# Nanobody edits against a Mucilaginibacter monooxygenase

The target was a protein from Mucilaginibacter annotated as an antibiotic biosynthesis monooxygenase, and the sequence used may be just one domain of it. The site lay toward its C-terminus, where a helical surface runs through a loop into a beta strand.

Target sequence: MSISVVASLECRRDAGNVLSAELRKLVIASQKEDGCINCQVYQSQDQPSHFFIEEEWADDAMLKKHRQTRHYKYFTHILPALLNHPADVKVHKRLN

Starting nanobody (VHH, 125 residues): QVQLQESGGGTVQPGGSLKLSCSAAPEIFSRVKAMGWFRQAPGQEREFVAGIVFGYGKTYYADSVKGRFTISRDNAMNAVYLQMNSVKAEDTAVYYCAAGLDNLISKSERFYDYWGQGTQVTVSS

Predicted complex (target, then binder):
């Protein structure tokens, strides 16, 4: 059963360009992982400090492996400097 | 095995103060990258209260407690504290300590790797 991850991030007013660039790097590296079914990132046009990430992983083991990669660890390492709010990261089962 | 242990819960008057502590075994404390507090009132879902990332020392708060609660870290005691000031009736809940292996604070409880068993805080007049 695949695992869907949905994350919302709200960065500092002056960090939008940096977060956008870092998210693009994360997506490119994540899409190369064997268990990655889908990875998309979005920036709100109305609220440019708001970003939305959609991921789908083949199973829980693949999601766990993703969290051990250098690109994931680098991203989560730099992320706190860019955020003024806690991340909202939720895991779902796909119903269709 | 000992995971996380909360202490400092109890009864406090509205407007008063209370300090919660969360300690971890040294082997857990050295591995985790972030710690935080959640709370659960009867009939409610567990909700995020506050968190701290260890690498940067950066803190995050739920809007409902911002300005009233302070999270801090004590490396010498392998502990994290939640200083609760100007408490309100709606702060009554069981408070849980959580810790994660990622350098990230999330509002989602499912994101965290270790949990305490909880400590009751009751705000009563």
């Amino acid at each position: 059963m695949s695992i869907s991850v949905v994350a919302s991030l709200e960065c500092r007013r002056d960090a939008g360009n940096v977060l956008s660039a870092e998210l693009r790097k994360l997506v490119i590296a994540s899409q190369k992982e064997d268990g990655c079914i889908n990875c998309q990132v979005y920036q709100s046009q109305d609220q440019p400090s708001h970003f939305f990430i959609e991921e789908e992983w083949a199973d829980d083991a693949m999601l766990k492996k993703h969290r051990q990669t250098r690109h994931y660890k680098y991203f989560t390492h730099i992320l706190p400097a860019l955020l003024n709010h806690p991340a909202d990261v939720k895991v779902h089962k796909r119903l269709n | 095995q000992v995971q996380l242990q909360e202490s400092g819960g109890g009864t406090v008057q509205p407007g008063g103060s209370l300090k919660l502590s969360c300690s971890a075994a040294p082997e857990i404390f050295s591995r985790v990258k972030a710690m935080g507090w959640f709370r659960q009132a009867p009939g409610q879902e567990r909700e995020f209260v506050a968190g701290i990332v260890f690498g940067y020392g950066k803190t995050y708060y739920a809007d409902s407690v911002k300005g009233r609660f302070t999270i801090s870290r004590d490396n010498a005691m392998n502990a994290v504290y939640l200083q609760m000031n100007s408490v309100k009736a709606e702060d009554t809940a069981v408070y849980y300590c959580a810790a994660g292996l990622d350098n990230l604070i999330s509002k989602s409880e499912r994101f965290y790797d270790y949990w305490g068993q909880g400590t009751q805080v009751t705000v009563s007049s």

All structures and binding effects here came from computer prediction, and none was measured. Numbering runs sequentially along each chain, without an antibody numbering scheme.

At the start, the binder's CDR2 lay against the target from His77 to Pro86. CDR3 reached helical residues Arg67 and Tyr72 and ran alongside the stretch from Ala87 to Val91. Each variant carried one binder edit and was compared with the parent sequence, meaning the best design up to that point.

## The target's loop and adjoining strand

The Tyr60Arg variant's affinity was estimated to be far lower than that of the parent sequence. In CDR2, Tyr60 had hydrogen-bonded to the target's Pro80 backbone and rested against the loop from Leu83 to Pro86. With arginine, no reliable binding arrangement emerged. A flexible, charged chain was probably a poor substitute for a flat ring on this loop.

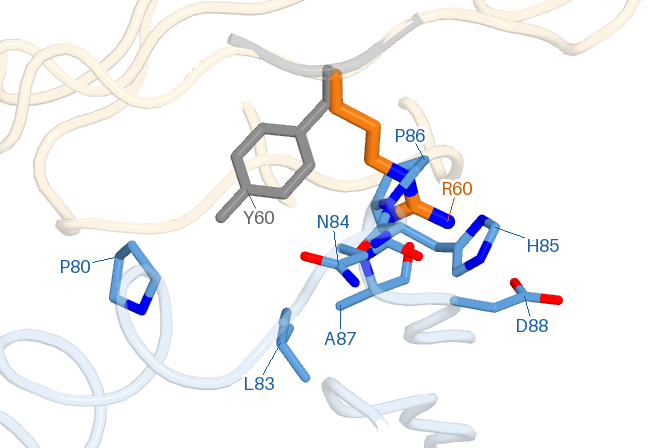
Tyr60Arg laid onto the earlier design's pose near target Pro80 and Leu83 to Asp88, with the old side chain gray, the new one orange and target residues blue. Throughout, dashed lines are the polar contacts of just the one model drawn; the text goes by what most predictions agree on, which may be fewer bonds.

Due to Ser108Arg, the predicted interaction was severely undermined. This CDR3 serine had hydrogen-bonded to the backbone of target Val89, whereas the arginine variant could not be placed with confidence. Bulk so close to the strand, or charge near the target's Lys90, may have been responsible.

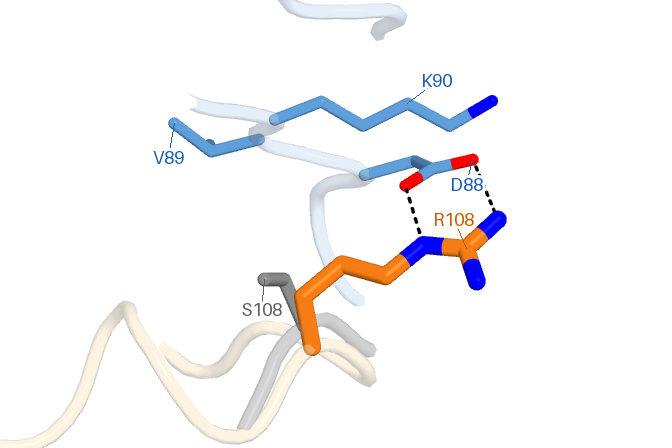
Ser108Arg beside target Asp88, Val89 and Lys90.

## CDR1 and the contacts with the helices

The computed affinity of the Val32Ile variant, set against the parent sequence, came out about even. Neither side chain at this CDR1 position made lasting contact with the target, so an extra methylene presumably had little to affect. Valine was kept.

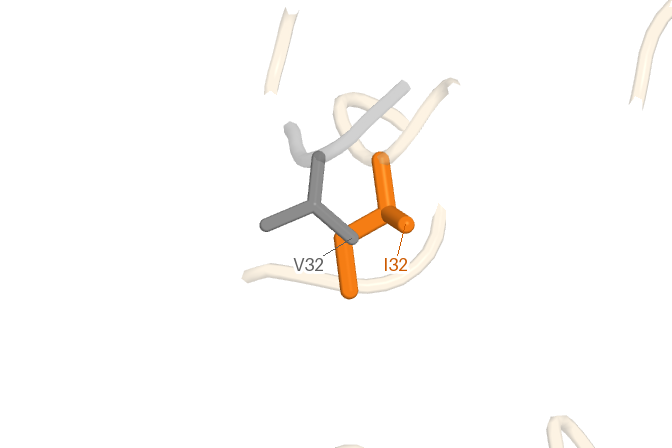
Val32Ile, with no target residue close enough to be drawn.

Tyr56Leu within CDR2 had a roughly neutral influence on predicted binding. Tyrosine had hydrogen-bonded to the target's His77 backbone and leaned on Pro80. Leucine could not make that bond but touched both Pro80 and Ala81, which may have compensated in this parent sequence. The edit was not carried forward.

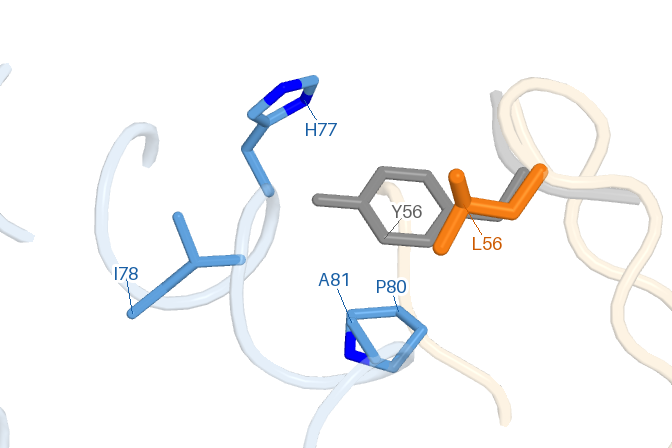
Tyr56Leu near target His77, Pro80 and Ala81.

The Asp113Gly variant was predicted to bind far less strongly. Asp113 in CDR3 had formed a salt bridge with target Arg67, and with glycine there was no dependable model of the complex. Losing the carboxylate was the likeliest cause, although glycine could also have loosened the loop.

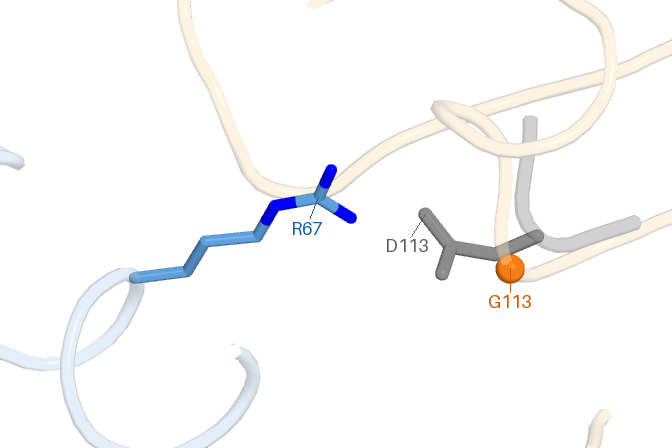
Asp113Gly opposite target Arg67.

## CDR3 from the strand to the helical face

The Ser106Thr variant's affinity was estimated to be higher than that of the parent sequence. Serine had hydrogen-bonded to the backbone of target Val89, while threonine bonded to the Ala87 backbone and also nestled against that residue. Elsewhere, binder Lys58 gained contact with Pro80, and binder Asp102 traded packing against Tyr72 for Thr76. Threonine keeps a hydroxyl and adds a methyl group, which plausibly gave a closer fit. This variant became the parent sequence.

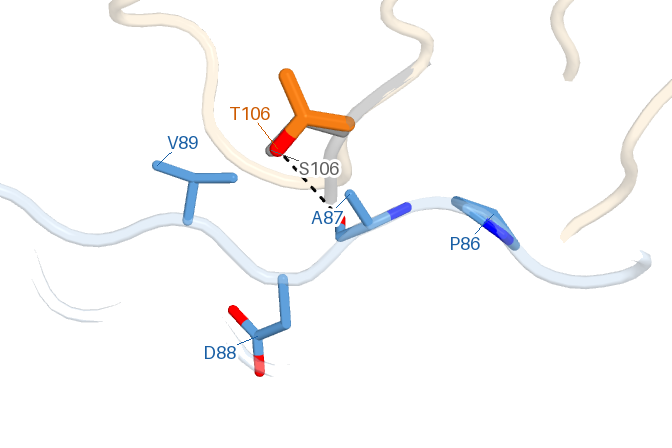
Ser106Thr alongside target Pro86 to Val89.

Due to Arg110Phe, the modelled interaction was weakened. In the new parent sequence, binder Arg110 had formed a salt bridge with target Asp60 while lying against Val91. Phenylalanine kept the Val91 contact and reached Leu63, but gave up the ion pair. The added hydrophobic contact apparently did not make up for that, and some CDR2 contacts were lost too.

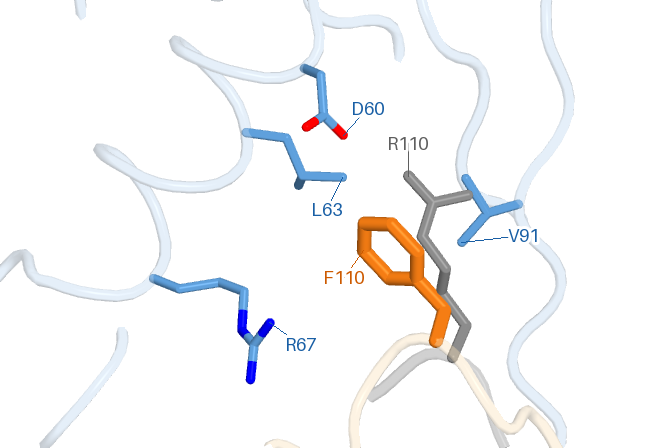
Arg110Phe among target Asp60, Leu63, Arg67 and Val91.

The predicted affinity of the Asn103Gly variant came out far behind that of the parent sequence. The binder's asparagine had sat against target Thr76, His77 and Pro80 and hydrogen-bonded to the His77 backbone. Glycine only grazed Thr76 and Pro80. Removing the side chain probably cost both a polar anchor and a snug fit against the helix.

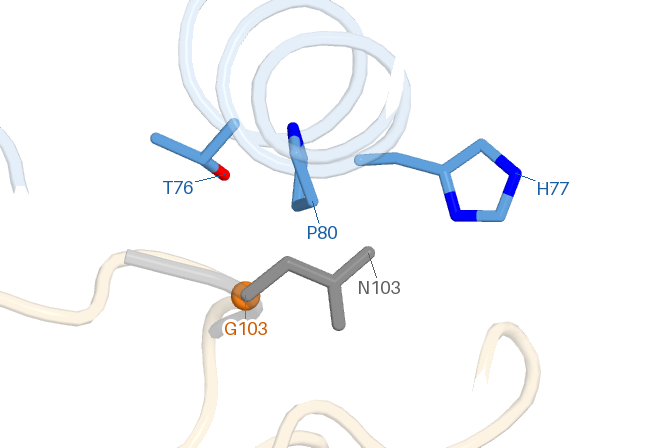
Asn103Gly near target Thr76, His77 and Pro80.

## Both loops around the target's Thr76 and Pro80

Lys58Ala within CDR2 strongly disfavored binding in the prediction. Lysine had hydrogen-bonded to target Asn84 and to the backbones of Pro80 and Leu83, whereas alanine made no consistent contact. Its binder neighbor Tyr60 also lost interactions with Leu83 and Asn84. An amino group on a long chain seemed well suited to the carbonyls exposed where a helix ends.

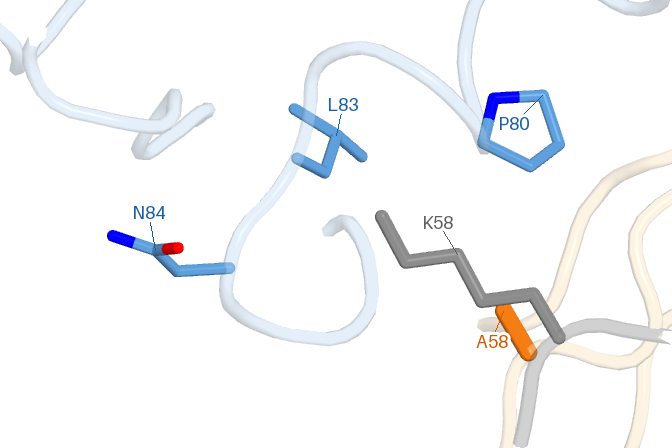
Lys58Ala near target Pro80, Leu83 and Asn84.

The Asp102Asn variant was expected to bind much less strongly. Binder Asp102 had made a salt bridge with target Arg67 and a hydrogen bond with Tyr72. Asparagine touched Tyr72 and Thr76 and bonded to the Arg67 backbone, but lost the original polar interactions. Because the two side chains are nearly the same size, the result pointed to the negative charge.

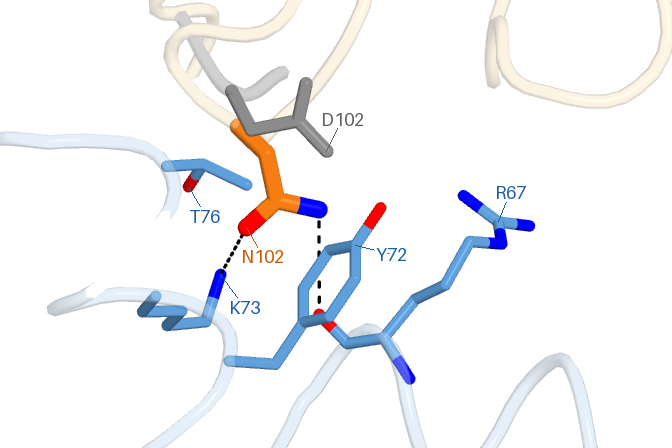
Asp102Asn among target Arg67, Tyr72, Lys73 and Thr76.

The Leu104Phe variant's affinity was estimated to be far below that of the parent sequence. The binder's leucine had only brushed target Tyr72, Thr76, Leu79 and Ala87, while phenylalanine pressed against Thr76 and Leu79. However, binder Lys58 and Tyr60 lost contacts with Pro80, Leu83 and Asn84. The larger ring may have filled space at the cost of unseating CDR2.

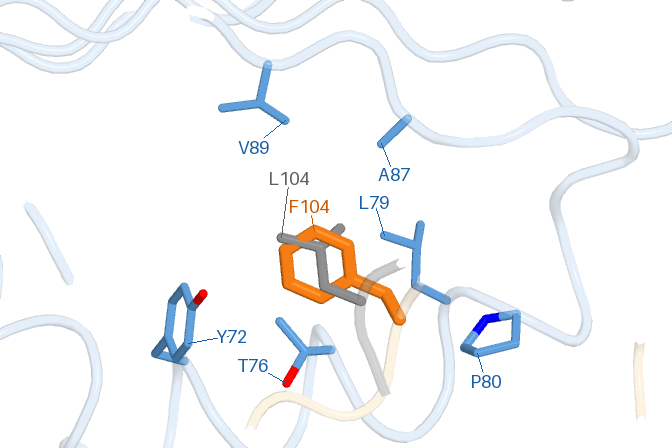
Leu104Phe near target Tyr72, Thr76, Leu79 and Ala87.

Due to Tyr56Phe, the predicted interaction was undermined. The binder's ring still touched target Pro80 and Ala81, but without a hydroxyl it could not bond to the His77 backbone. Binder Asn103 also switched its hydrogen bond from that backbone to the histidine side chain. The hydroxyl therefore appeared useful in this parent sequence.

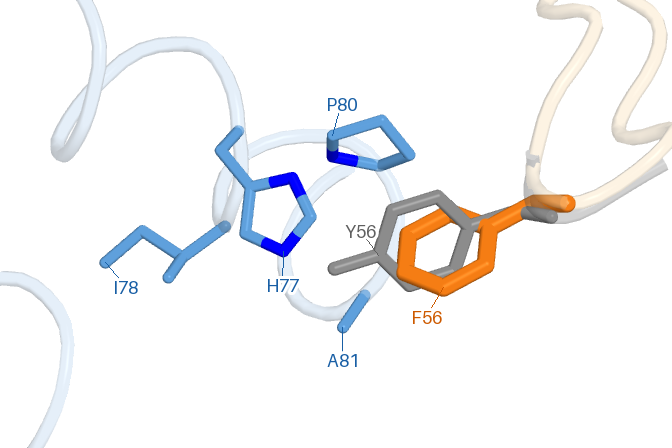
Tyr56Phe beside target His77, Pro80 and Ala81.

The computed affinity of the Tyr56Leu variant, now set against the parent sequence carrying Thr106, came out far behind. As before, leucine touched target Pro80 and Ala81 and lacked the His77 bond. This time, binder Lys58, Tyr60 and Asn103 also lost hydrogen bonds, although Tyr60 gained one to the Pro80 backbone. An edit that had been neutral in the starting design was costly here, suggesting that tyrosine's value depended on how the rest of the binder sat.

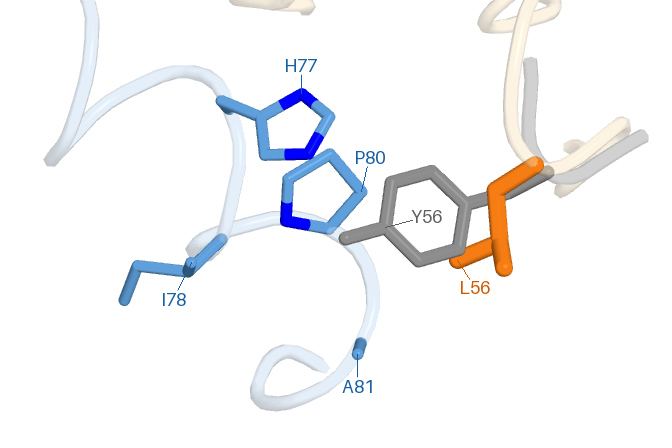
Tyr56Leu in the Thr106 background, near target His77, Pro80 and Ala81.

## Hydrophobic side chains across the interface

Phe111Ile within CDR3 disfavored binding in the model. Phenylalanine had spanned target Arg67, Val89 and Val91. Isoleucine retained a hydrogen bond from its backbone to Arg67, but its packing was confined to Val89. A broad ring probably covered this patch between helix and strand better than a shorter, branched chain.

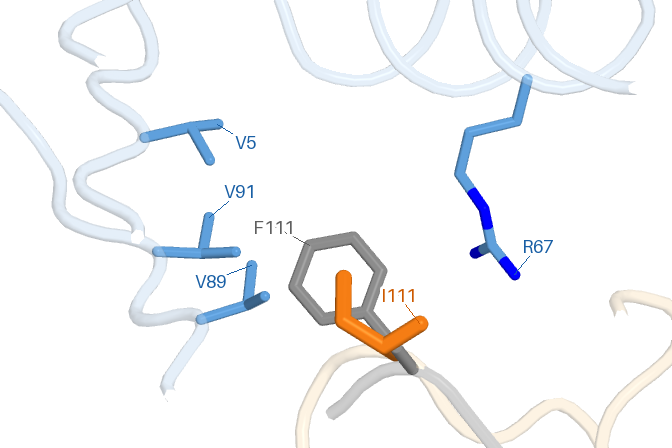
Phe111Ile among target Val5, Arg67, Val89 and Val91.

The Val53Ile variant was predicted to bind less strongly. Both side chains at this CDR2 position touched target Pro80, so the direct contacts did not explain the drop. Binder Asn103 lost its bond to the His77 backbone, perhaps reflecting slight crowding, while binder Asp102 gained a salt bridge with Lys73.

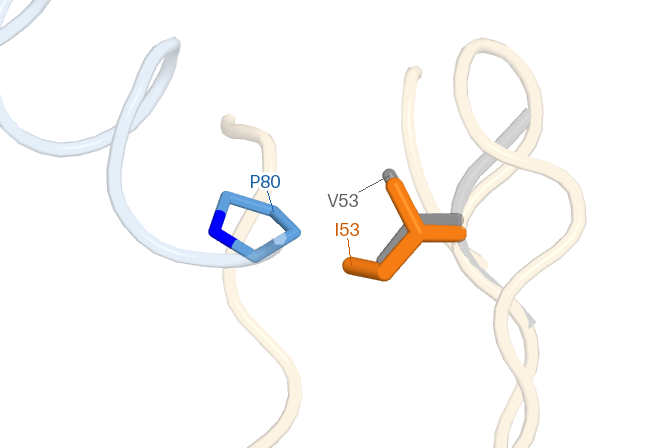
Val53Ile next to target Pro80.

The Ile105Phe variant's affinity was estimated to be higher than that of the parent sequence. In CDR3, Ile105 had made a backbone-to-backbone hydrogen bond with target Ala87. Phe105 kept it, extended the pairing to Val89 and rested against Asp88.

The binder also shifted on the target. Its Val53 moved from Pro80 to Pro86, its Tyr56 exchanged the His77 backbone bond for one to Leu79, and framework Phe48 left Pro86. The gain may have come from better pairing along the strand, though the ring's own contribution could not be separated from the shift. This variant became the parent sequence.

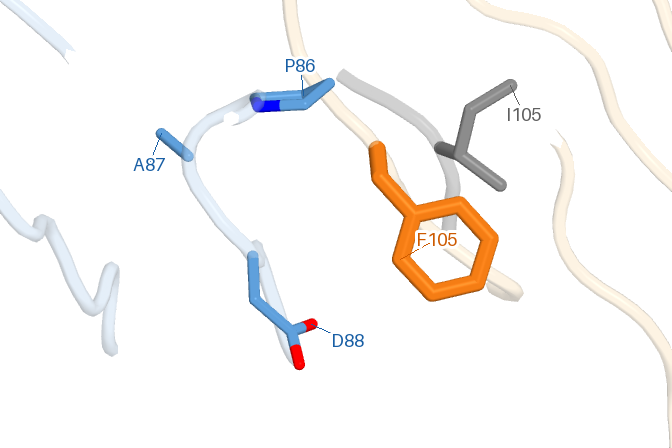
Ile105Phe near target Pro86, Ala87 and Asp88, with the old binder laid onto the new pose.

## CDR3 around the target's Val91 and Arg67

Due to Ser108Val, the computed interaction was greatly weakened. In the shifted pose, binder Ser108 touched target Val91, and valine did too, so local contacts offered little explanation. Binder Asn103 did lose its hydrogen bond to the Thr76 backbone. With arginine also having fared badly here, a small residue may have been needed to preserve the loop's shape.

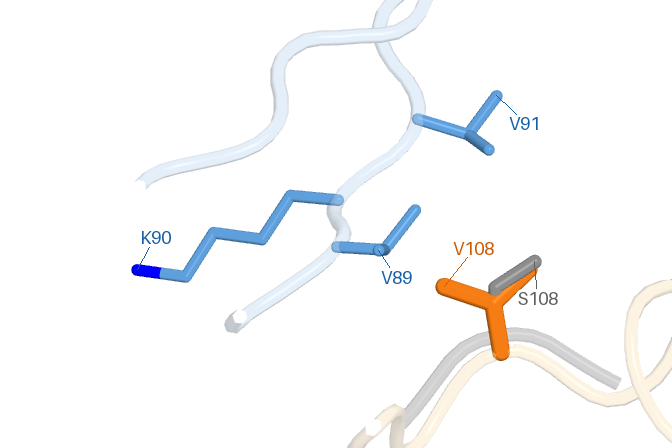
Ser108Val alongside target Val89, Lys90 and Val91.

The predicted affinity of the Asp102Asn variant, set against the parent sequence carrying Phe105, came out far behind. The binder's aspartate had still paired with target Arg67 and hydrogen-bonded to Tyr72. Asparagine engaged only Thr76, and neighboring Asn103 lost its bond to the Thr76 backbone. A large penalty in both backgrounds strengthened the case for a carboxylate here.

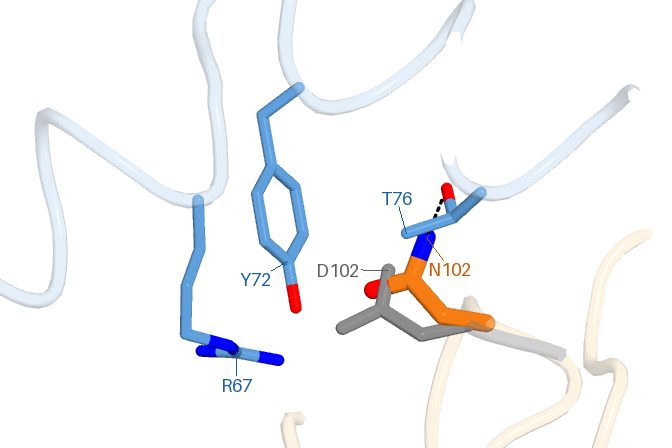
Asp102Asn in the Phe105 background, near target Arg67, Tyr72 and Thr76.

Thr106Glu within CDR3 strongly disfavored predicted binding. Threonine had touched target Val89 and, in this pose, hydrogen-bonded to its backbone. Glutamate kept the contact and formed a salt bridge with Arg67, but lost the hydrogen bond. Binder Asp102 also let go of Tyr72, and binder Tyr56 lost its bond to Leu79. Another acid near Arg67 may have disturbed an already satisfied network.

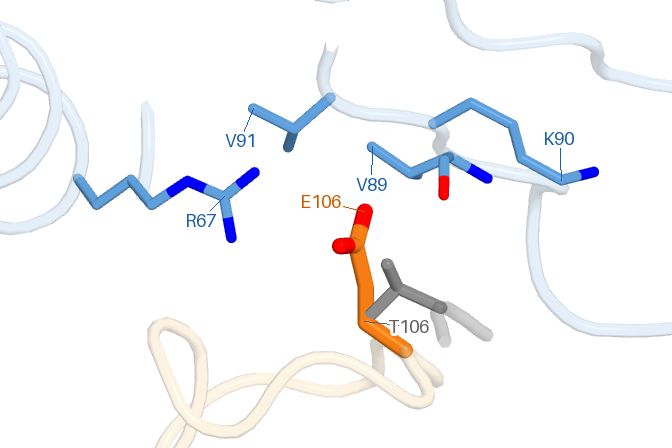
Thr106Glu near target Arg67, Val89, Lys90 and Val91.

## What the target wants from a binder

The best design overall combined Ser106Thr and Ile105Phe. It was predicted to bind far better than the starting nanobody, with a confidently modelled interface.

Final sequence: QVQLQESGGGTVQPGGSLKLSCSAAPEIFSRVKAMGWFRQAPGQEREFVAGIVFGYGKTYYADSVKGRFTISRDNAMNAVYLQMNSVKAEDTAVYYCAAGLDNLFTKSERFYDYWGQGTQVTVSS

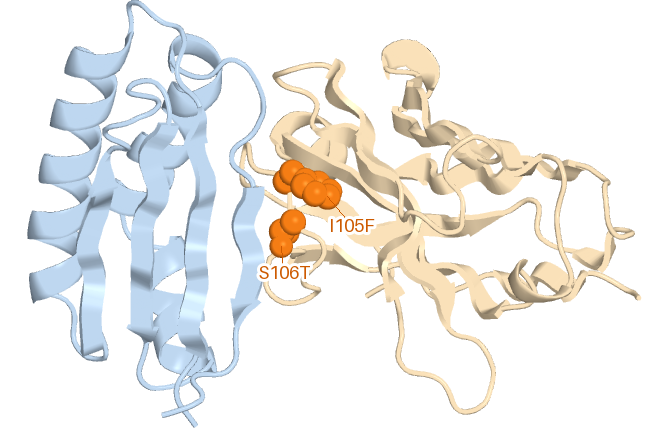
The whole final complex, with the target pale blue, the binder pale orange and the side chains at Phe105 and Thr106 as orange spheres.

The predictions favored a CDR3 that paired with the target's backbone from Ala87 to Val89, with phenylalanine at binder position 105, a small hydroxyl-bearing threonine at 106 and serine at 108. They also favored matched charges, with binder Asp102 and Asp113 facing target Arg67 and binder Arg110 facing Asp60. The aromatic binder Phe111 covered the target's Val5, Leu63, Val89 and Val91, while the amide of Asn103 anchored to the helix backbone at Thr76.

In CDR2, the predictions favored a compact Val53, tyrosines at 56 and 60, and the long Lys58. All ended up against target Pro86, and Tyr56 also bonded to the Leu79 backbone. Those preferences, like the ones at 103, 104, 110, 111 and 113, were tested only before the pose shifted.

The models argued against removing the salt-bridging charges, stripping away side chains that bond to the target's backbone, adding bulk at binder positions 53, 104 or 108, and placing glutamate at 106. A new contact or salt bridge was no guarantee of a predicted gain, since several came with losses elsewhere in the interface.